The surface this nanobody covers is a patch of helix, loop and strand on a SirA family protein from a Gammaproteobacteria bacterium, where exposed hydrophobic side chains lie among acidic ones. All structures and binding effects described here are computed, and none has been tested by experiment.

Target: MVSVSRHVLDARNLLCPMPVIRTQQTAATLAVGDVLEVRCTDPGALADIPAWCRVHGHELLDAQTHGDELVITLRIAEPSRTGC

Starting nanobody, numbered sequentially rather than by an antibody scheme: EVQLVESGGGLVQAGGSLRLSCAASGSISSDNTMGWYRQAPGKQRVVVASITYAGSTLYSNSVKGRFTISRDNAKNTVYLQMNSLKPEDTAVYYCWLHILFSGTYWGQGTQVTVSS

Structure prediction before any mutation:
């Protein structure tokens, strides 16, 4: 059985680039196939997080405004970039 | 450093139109995204619209079909065409510019008032 976990990261009230930094930190703890929902308020996250997904090969599932929040949802593909 | 100069705000009757402009200057990479957000009296700030350097747009549901965002990359200038204005559109509109992985710069804001 392949278990897909859904995780929520609260990045509200964080100024860019902190939301994407927190997304990277959280993604490093997740498994391939896991879904990460990032809640943000800085509009720059709508650029940073999708671009970060493209650079690292993660799948952007959704990026929408919901009232005074921005919700960006992605699926973890491979934990590339660093060997640390 | 990035500076943002907003213009185009004012008073308009319901059903009317306004066009906001925001010119960015300074050290700006081509990986920027520009946009607008607004803050009505007693409310929290909300994203209105954004546009990437490549031209991909995003709108809040409350303005879809009425507002159009566009940009002139040669001038690093973003525009917001606001049509069919309603009193609930009354707010201070802030221009913002985001440089990928570096941060977001905000303008001083311009008042838009829509009278009934």

At the outset, the binder's CDR3 lays His98, Leu100 and Phe101 around target Asp48, while Trp96 meets target Pro43 and Thr104 hydrogen-bonds to target Asp42. Leu58 of CDR2 rests against target Leu46. In the framework, Gln44 and Val46 meet target Asp68, and Val47 meets target Pro43, Thr65 and Leu70. Each candidate makes replacements in the parent sequence, meaning the best binder so far, and is judged against it.

With L58V/Y59F/H98Y/F101S, the binder is expected to bind less tightly. No reliable pose emerges, so the new contacts are unknown. The candidate gives up His98, which hydrogen-bonds to target Asp48 and the Gly44 backbone, and Phe101, which lies against target Val20, Asp48, Ala51 and Trp52. Either loss could matter, but the replacements cannot be separated.

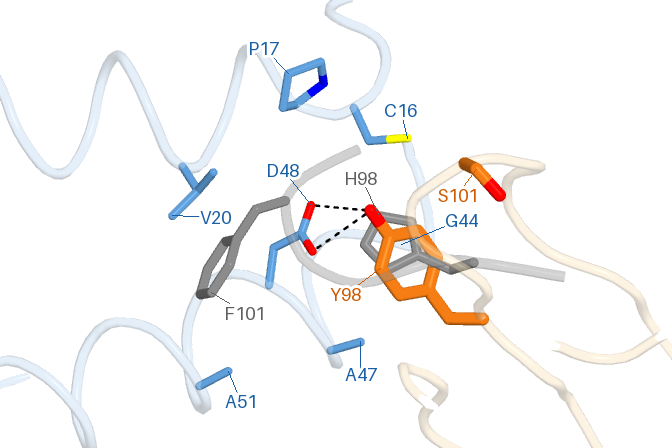
H98Y and F101S near target Cys16, Val20, Gly44 and Asp48, with old side chains gray, new ones orange and target residues blue. Dashes in these pictures mark polar contacts in a single prediction; the text counts only contacts that most of the models share.

The F101H/S102F mutation is predicted to compromise affinity, and again the binder's placement is uncertain. Histidine keeps a ring at position 101 but is smaller and more polar, which may suit target Val20 and Trp52 poorly. Ser102, replaced alongside it, only grazes target Cys16 and Pro17 in the parent.

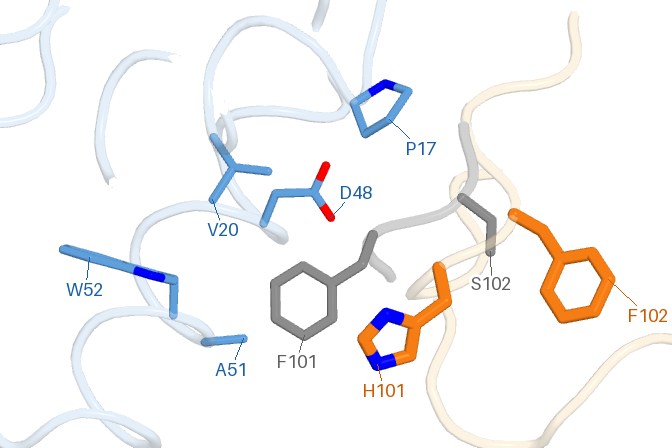
F101H/S102F laid onto the parent's pose, near target Pro17, Val20, Asp48 and Trp52.

The L58G/G103D variant is predicted to bind more tightly, and it becomes the parent sequence. Gly58 gives up the contact with target Leu46, while Asp103 brushes target Cys16 and Pro17, scarcely more than glycine did. These contacts do not explain the gain.

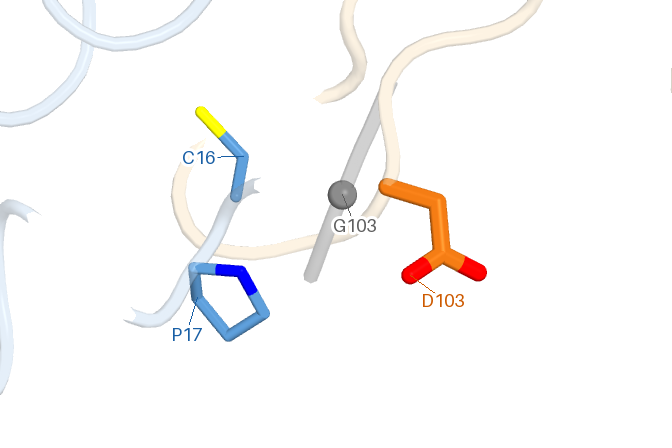
G103D beside target Cys16 and Pro17.

Per the model, binding after G58W moves sharply upward. Where glycine made no lasting contact, tryptophan lies against target Leu46, Ala63 and Gln64 and hydrogen-bonds to the Ala63 backbone. Its broad indole can cover hydrophobic surface while donating a hydrogen bond, a likely source of the gain. The binder's Val46 and Val47 shift partners, and His98 loses its bond to target Gly44. Trp58 is carried forward.

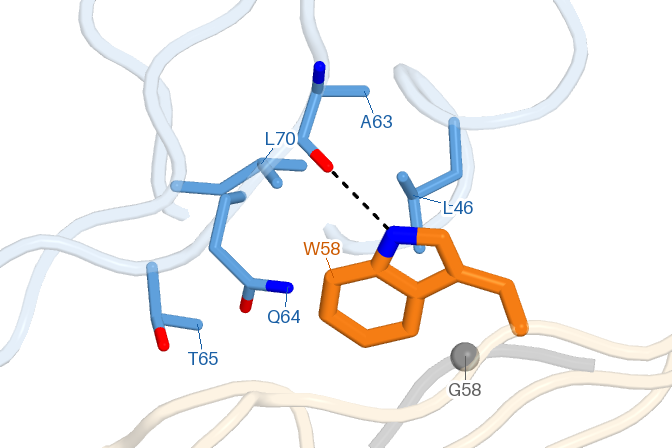
G58W with target Leu46, Ala63, Gln64, Thr65 and Leu70.

In the event of S50H/W58F/Y59F/L100R, affinity will probably fall steeply. Phe58 reaches target Leu46 and Thr65 but cannot make the indole's hydrogen bond, and the backbone bond from binder position 59 to target Gln64 disappears. His50 presses on target Leu46, which serine only skimmed, and Arg100 loses leucine's snug fit against target Ala47 and Ala51. Several of these changes could contribute.

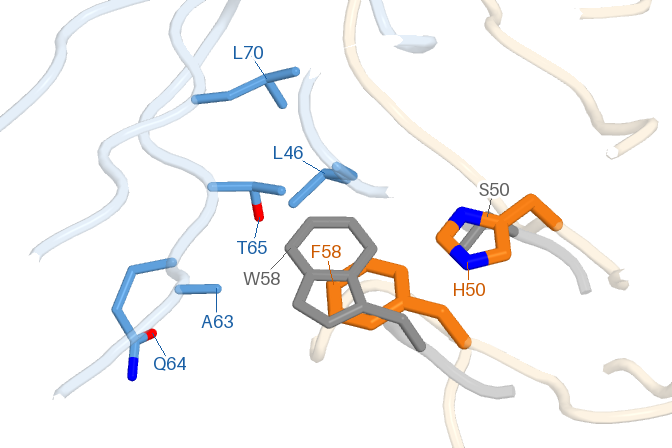
W58F and S50H with target Leu46, Ala63, Gln64 and Thr65.

Evaluated alone, F101R is predicted to hurt binding badly, and it leaves no dependable pose. Arginine might seem a good partner for target Asp48, but Phe101 also covers target Val20, Ala51 and Trp52. A flexible, charged side chain is probably a poor substitute on that nonpolar surface.

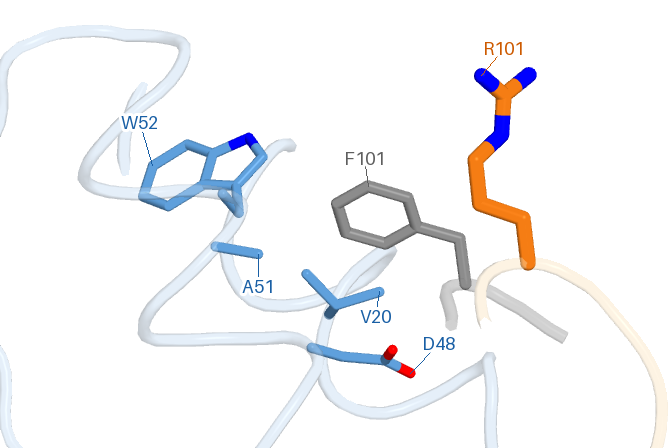
F101R laid onto the parent's pose, near target Val20, Asp48, Ala51 and Trp52.

With S102Q, the binder is expected to bind about as tightly as before. Glutamine, like serine, only skims target Cys16, Pro17 and Asp48, so its extra length finds no new partner. The parent keeps Ser102.

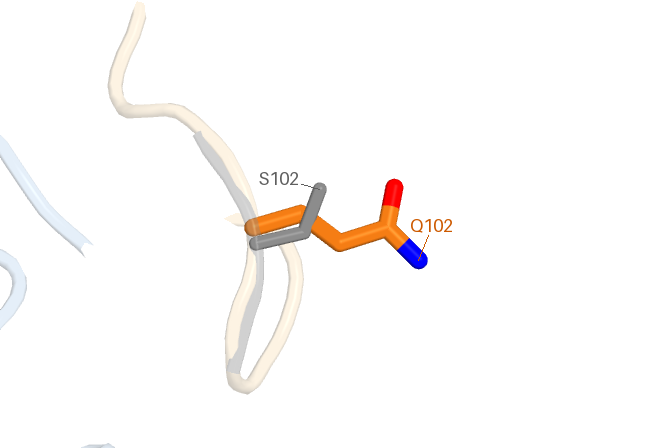
S102Q, with no target residue close enough to be drawn.

The S102K mutation is predicted to leave affinity essentially unchanged, and it is not adopted. Lysine keeps the same faint contacts and forms no salt bridge with target Asp48. Placing a positive charge near an acid does not ensure that they pair.

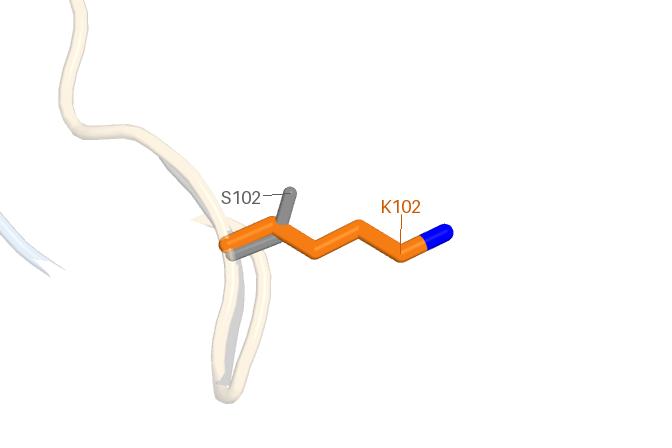
S102K, with no target residue near enough to be shown.

The F101L variant is predicted to bind less tightly than the parent sequence. Leucine keeps the contact and backbone hydrogen bond with target Asp48 but loses target Val20, Ala51 and Trp52. Hydrophobicity alone seems insufficient, and the reach and flat face of the phenyl ring probably matter.

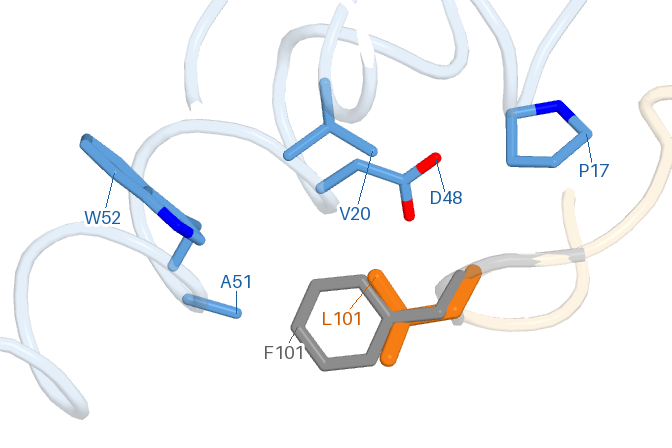
F101L with target Val20, Asp48, Ala51 and Trp52.

Per the model, binding after S102F moves neither up nor down to any clear degree, so serine stays. Even this large ring only brushes target Cys16, Pro17 and Asp48. That tolerance suggests that histidine at 101 was the liability in F101H/S102F, although the parent has changed since then.

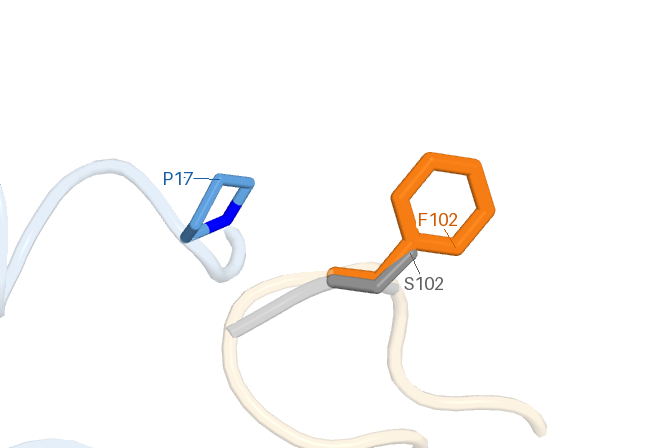
S102F beside target Pro17.

In the event of T52S/Y53R/S56T/D103R, affinity will probably increase. Binder positions 52, 53 and 56 make no sustained target contact before or after, and Arg103 grazes target Cys16 where aspartate grazed both Cys16 and Pro17. Added positive charge might complement this acidic surface, but the contacts neither show that nor single out a replacement. All four enter the parent sequence.

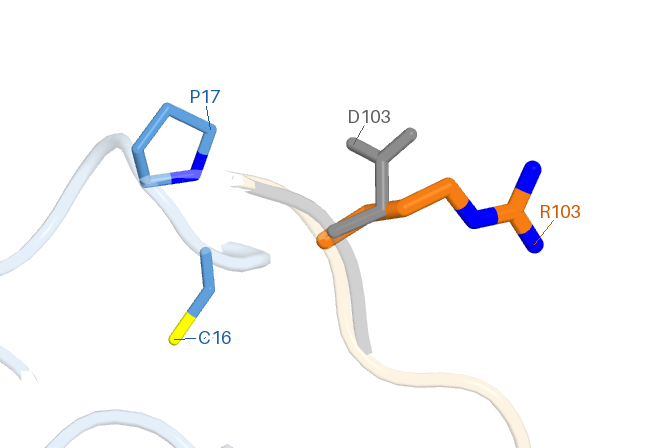
D103R near target Cys16 and Pro17.

When S102R/T104I is evaluated, predicted binding suffers greatly. Arg102 remains peripheral, while Ile104 lies against target Asp42 without the hydrogen bond that threonine supplied. Binder Val46 also loses target Thr65. Given the tolerance seen at 102, the likelier cause is a nonpolar group facing a carboxylate in place of a hydroxyl, though T104I is not tested alone.

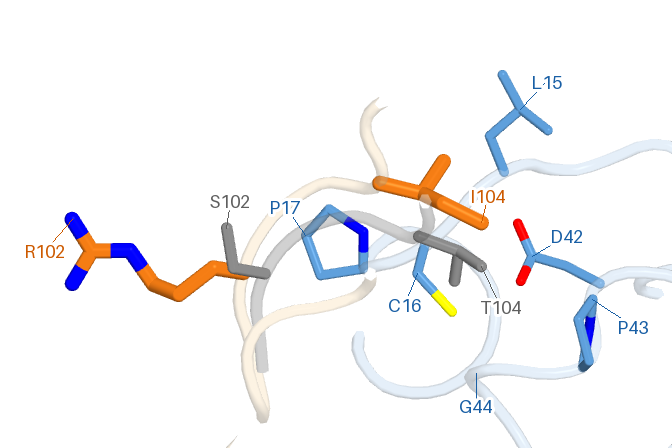
T104I and S102R with target Cys16, Pro17, Asp42 and Pro43.

With W58V/Y59H, the binder is expected to bind far less tightly. In the current parent, Trp58 spans target Leu46, Ala63, Gln64, Thr65 and Leu70, whereas valine holds none of them. The hydrogen bonds from binder positions 59 and 61 to target Gln64 vanish too. His98 regains its bond to target Gly44, but that apparently cannot offset releasing the target's strand.

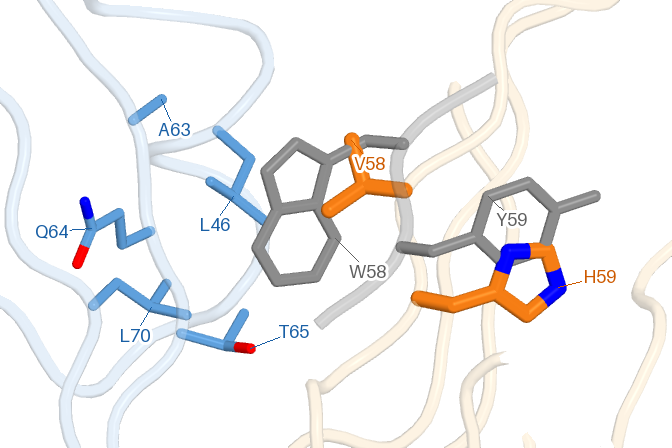
W58V/Y59H with target Leu46, Ala63, Gln64, Thr65 and Leu70.

The S102Y mutation is predicted to spare affinity without improving it, and the parent stands. Tyrosine makes only glancing contact with target Cys16 and Pro17. Polar, charged and aromatic side chains have now behaved alike here, as expected at the rim of an interface.

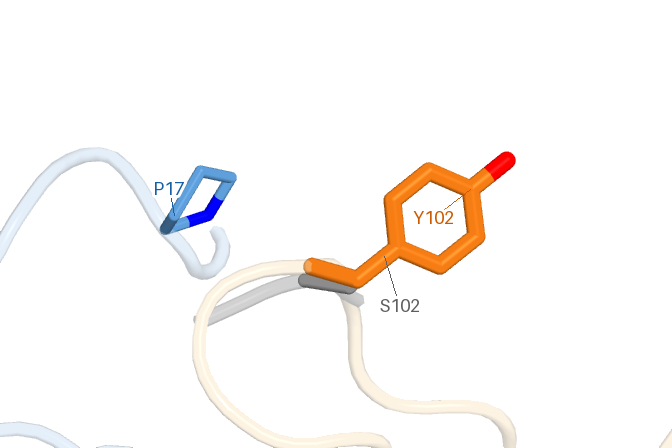
S102Y beside target Pro17.

The S50D/R103K variant is predicted to bind much less tightly than the parent sequence. Lys103 preserves arginine's charge and its faint contact with target Cys16. Asp50, however, comes up against target Leu46, and binder Val47 loses target Leu70. A carboxylate pressed onto a hydrophobic side chain is the more plausible culprit, though the pair is not separated.

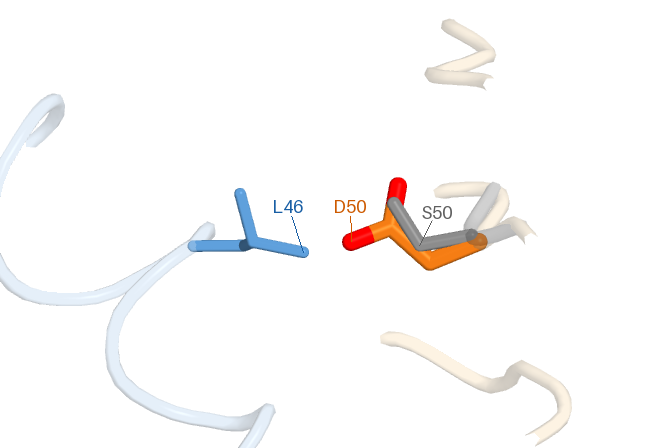
S50D beside target Leu46.

Per the model, binding after W58L/Y59W/L100Q/F101L moves steeply downward. Leu58 keeps only target Leu46, and Leu101 only target Asp48. Trp59 lacks the backbone bond to target Gln64, and Gln100 trades target Ala47 for Ala51. F101L is already unfavorable alone, and weakening the CDR2 contacts as well probably compounds the loss.

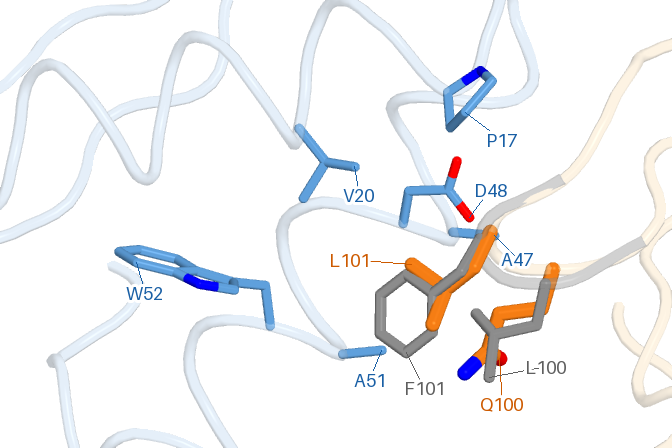
F101L and L100Q with target Val20, Ala47, Asp48, Ala51 and Trp52.

In the event of S50F, affinity will probably drop sharply. Phenylalanine sits against target Leu46, a seemingly good match, but binder Val46 loses target Thr65 and Asp68 while picking up Gly67, and binder Val47 loses target Pro43. The ring may wedge the framework out of place. Histidine and aspartate at 50 also accompanied large losses, consistent with little room beyond serine.

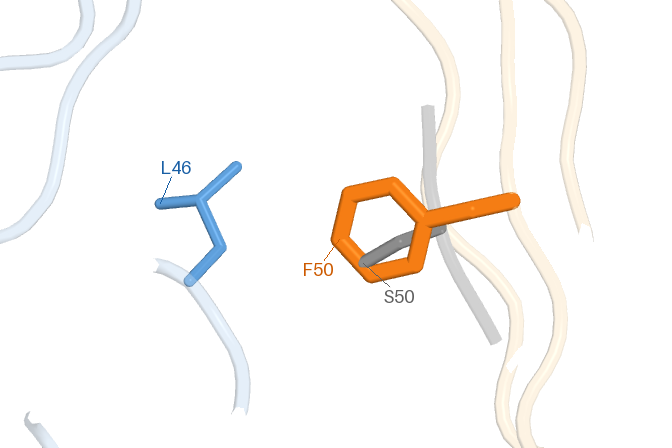
S50F beside target Leu46.

Evaluation of H98Y/R103M predicts serious harm to binding, with no trustworthy pose. In the parent, His98 fits against target Cys16 and Gly44 and hydrogen-bonds to Asp48, while Arg103 is marginal. Tyrosine may be too long for that space, although neither candidate carrying it tests it alone.

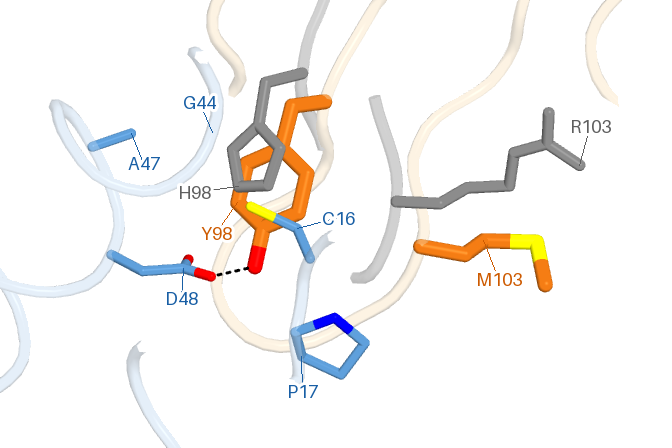
H98Y/R103M with target Cys16, Gly44, Ala47 and Asp48.

With H98D/R103Q, the binder is expected to bind far less tightly. Asp98 touches target Gly44 and Ala47 but brings a negative charge close to target Asp48, replacing a hydrogen bond with likely repulsion. Binder Leu100 loses target Ala47, and Val47 loses target Leu70. Gln103 still just grazes target Cys16, though its loss of charge could contribute.

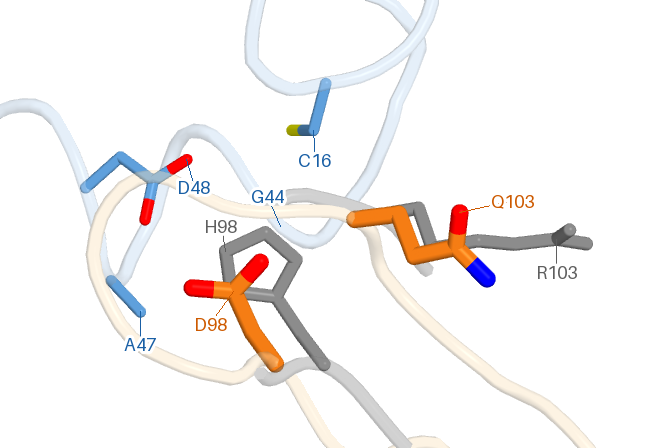
H98D/R103Q with target Cys16, Gly44, Ala47 and Asp48.

The best design overall carries T52S/Y53R/S56T/L58W/G103R relative to the start. It is predicted to bind far more tightly than the starting nanobody, with a confidently modeled interface.

Final nanobody: EVQLVESGGGLVQAGGSLRLSCAASGSISSDNTMGWYRQAPGKQRVVVASISRAGTTWYSNSVKGRFTISRDNAKNTVYLQMNSLKPEDTAVYYCWLHILFSRTYWGQGTQVTVSS

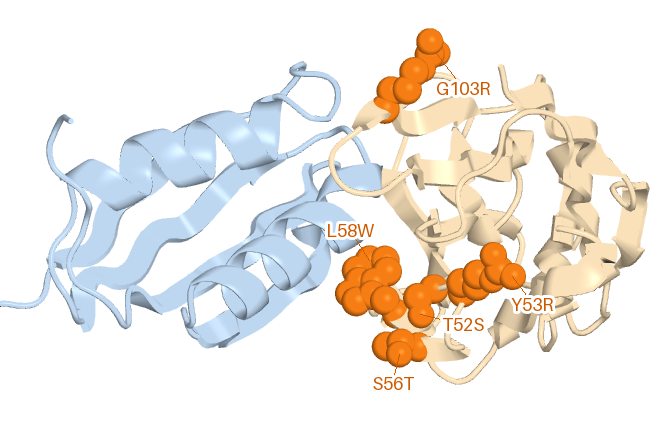
The whole final complex, with the target pale blue, the binder pale orange and side chains that differ from the start as orange spheres.

For this target, the predictions favor two aromatic anchors on the binder. Tryptophan at 58 covers target Leu46 and the neighboring strand and hydrogen-bonds to the Ala63 backbone, with binder Tyr59 and Asn61 bonding to target Gln64. Phenylalanine at 101 covers target Val20, Ala51 and Trp52. On less direct evidence, the predictions also favor hydrogen-bonding partners for the target's acids, namely His98 for Asp48 and Thr104 for Asp42. Binder Val46, Val47, Trp96 and Leu100 supply nonpolar contacts around these, though their individual contributions are untested.

The modeled results argue against bulk at binder position 50 and a smaller or charged side chain at 101, and more tentatively against an acid at 50 or 98 or losing the hydroxyl at 104. Position 102 accepts varied side chains with no predicted gain, and the replacements at 52, 53, 56 and 103 are supported only as a group.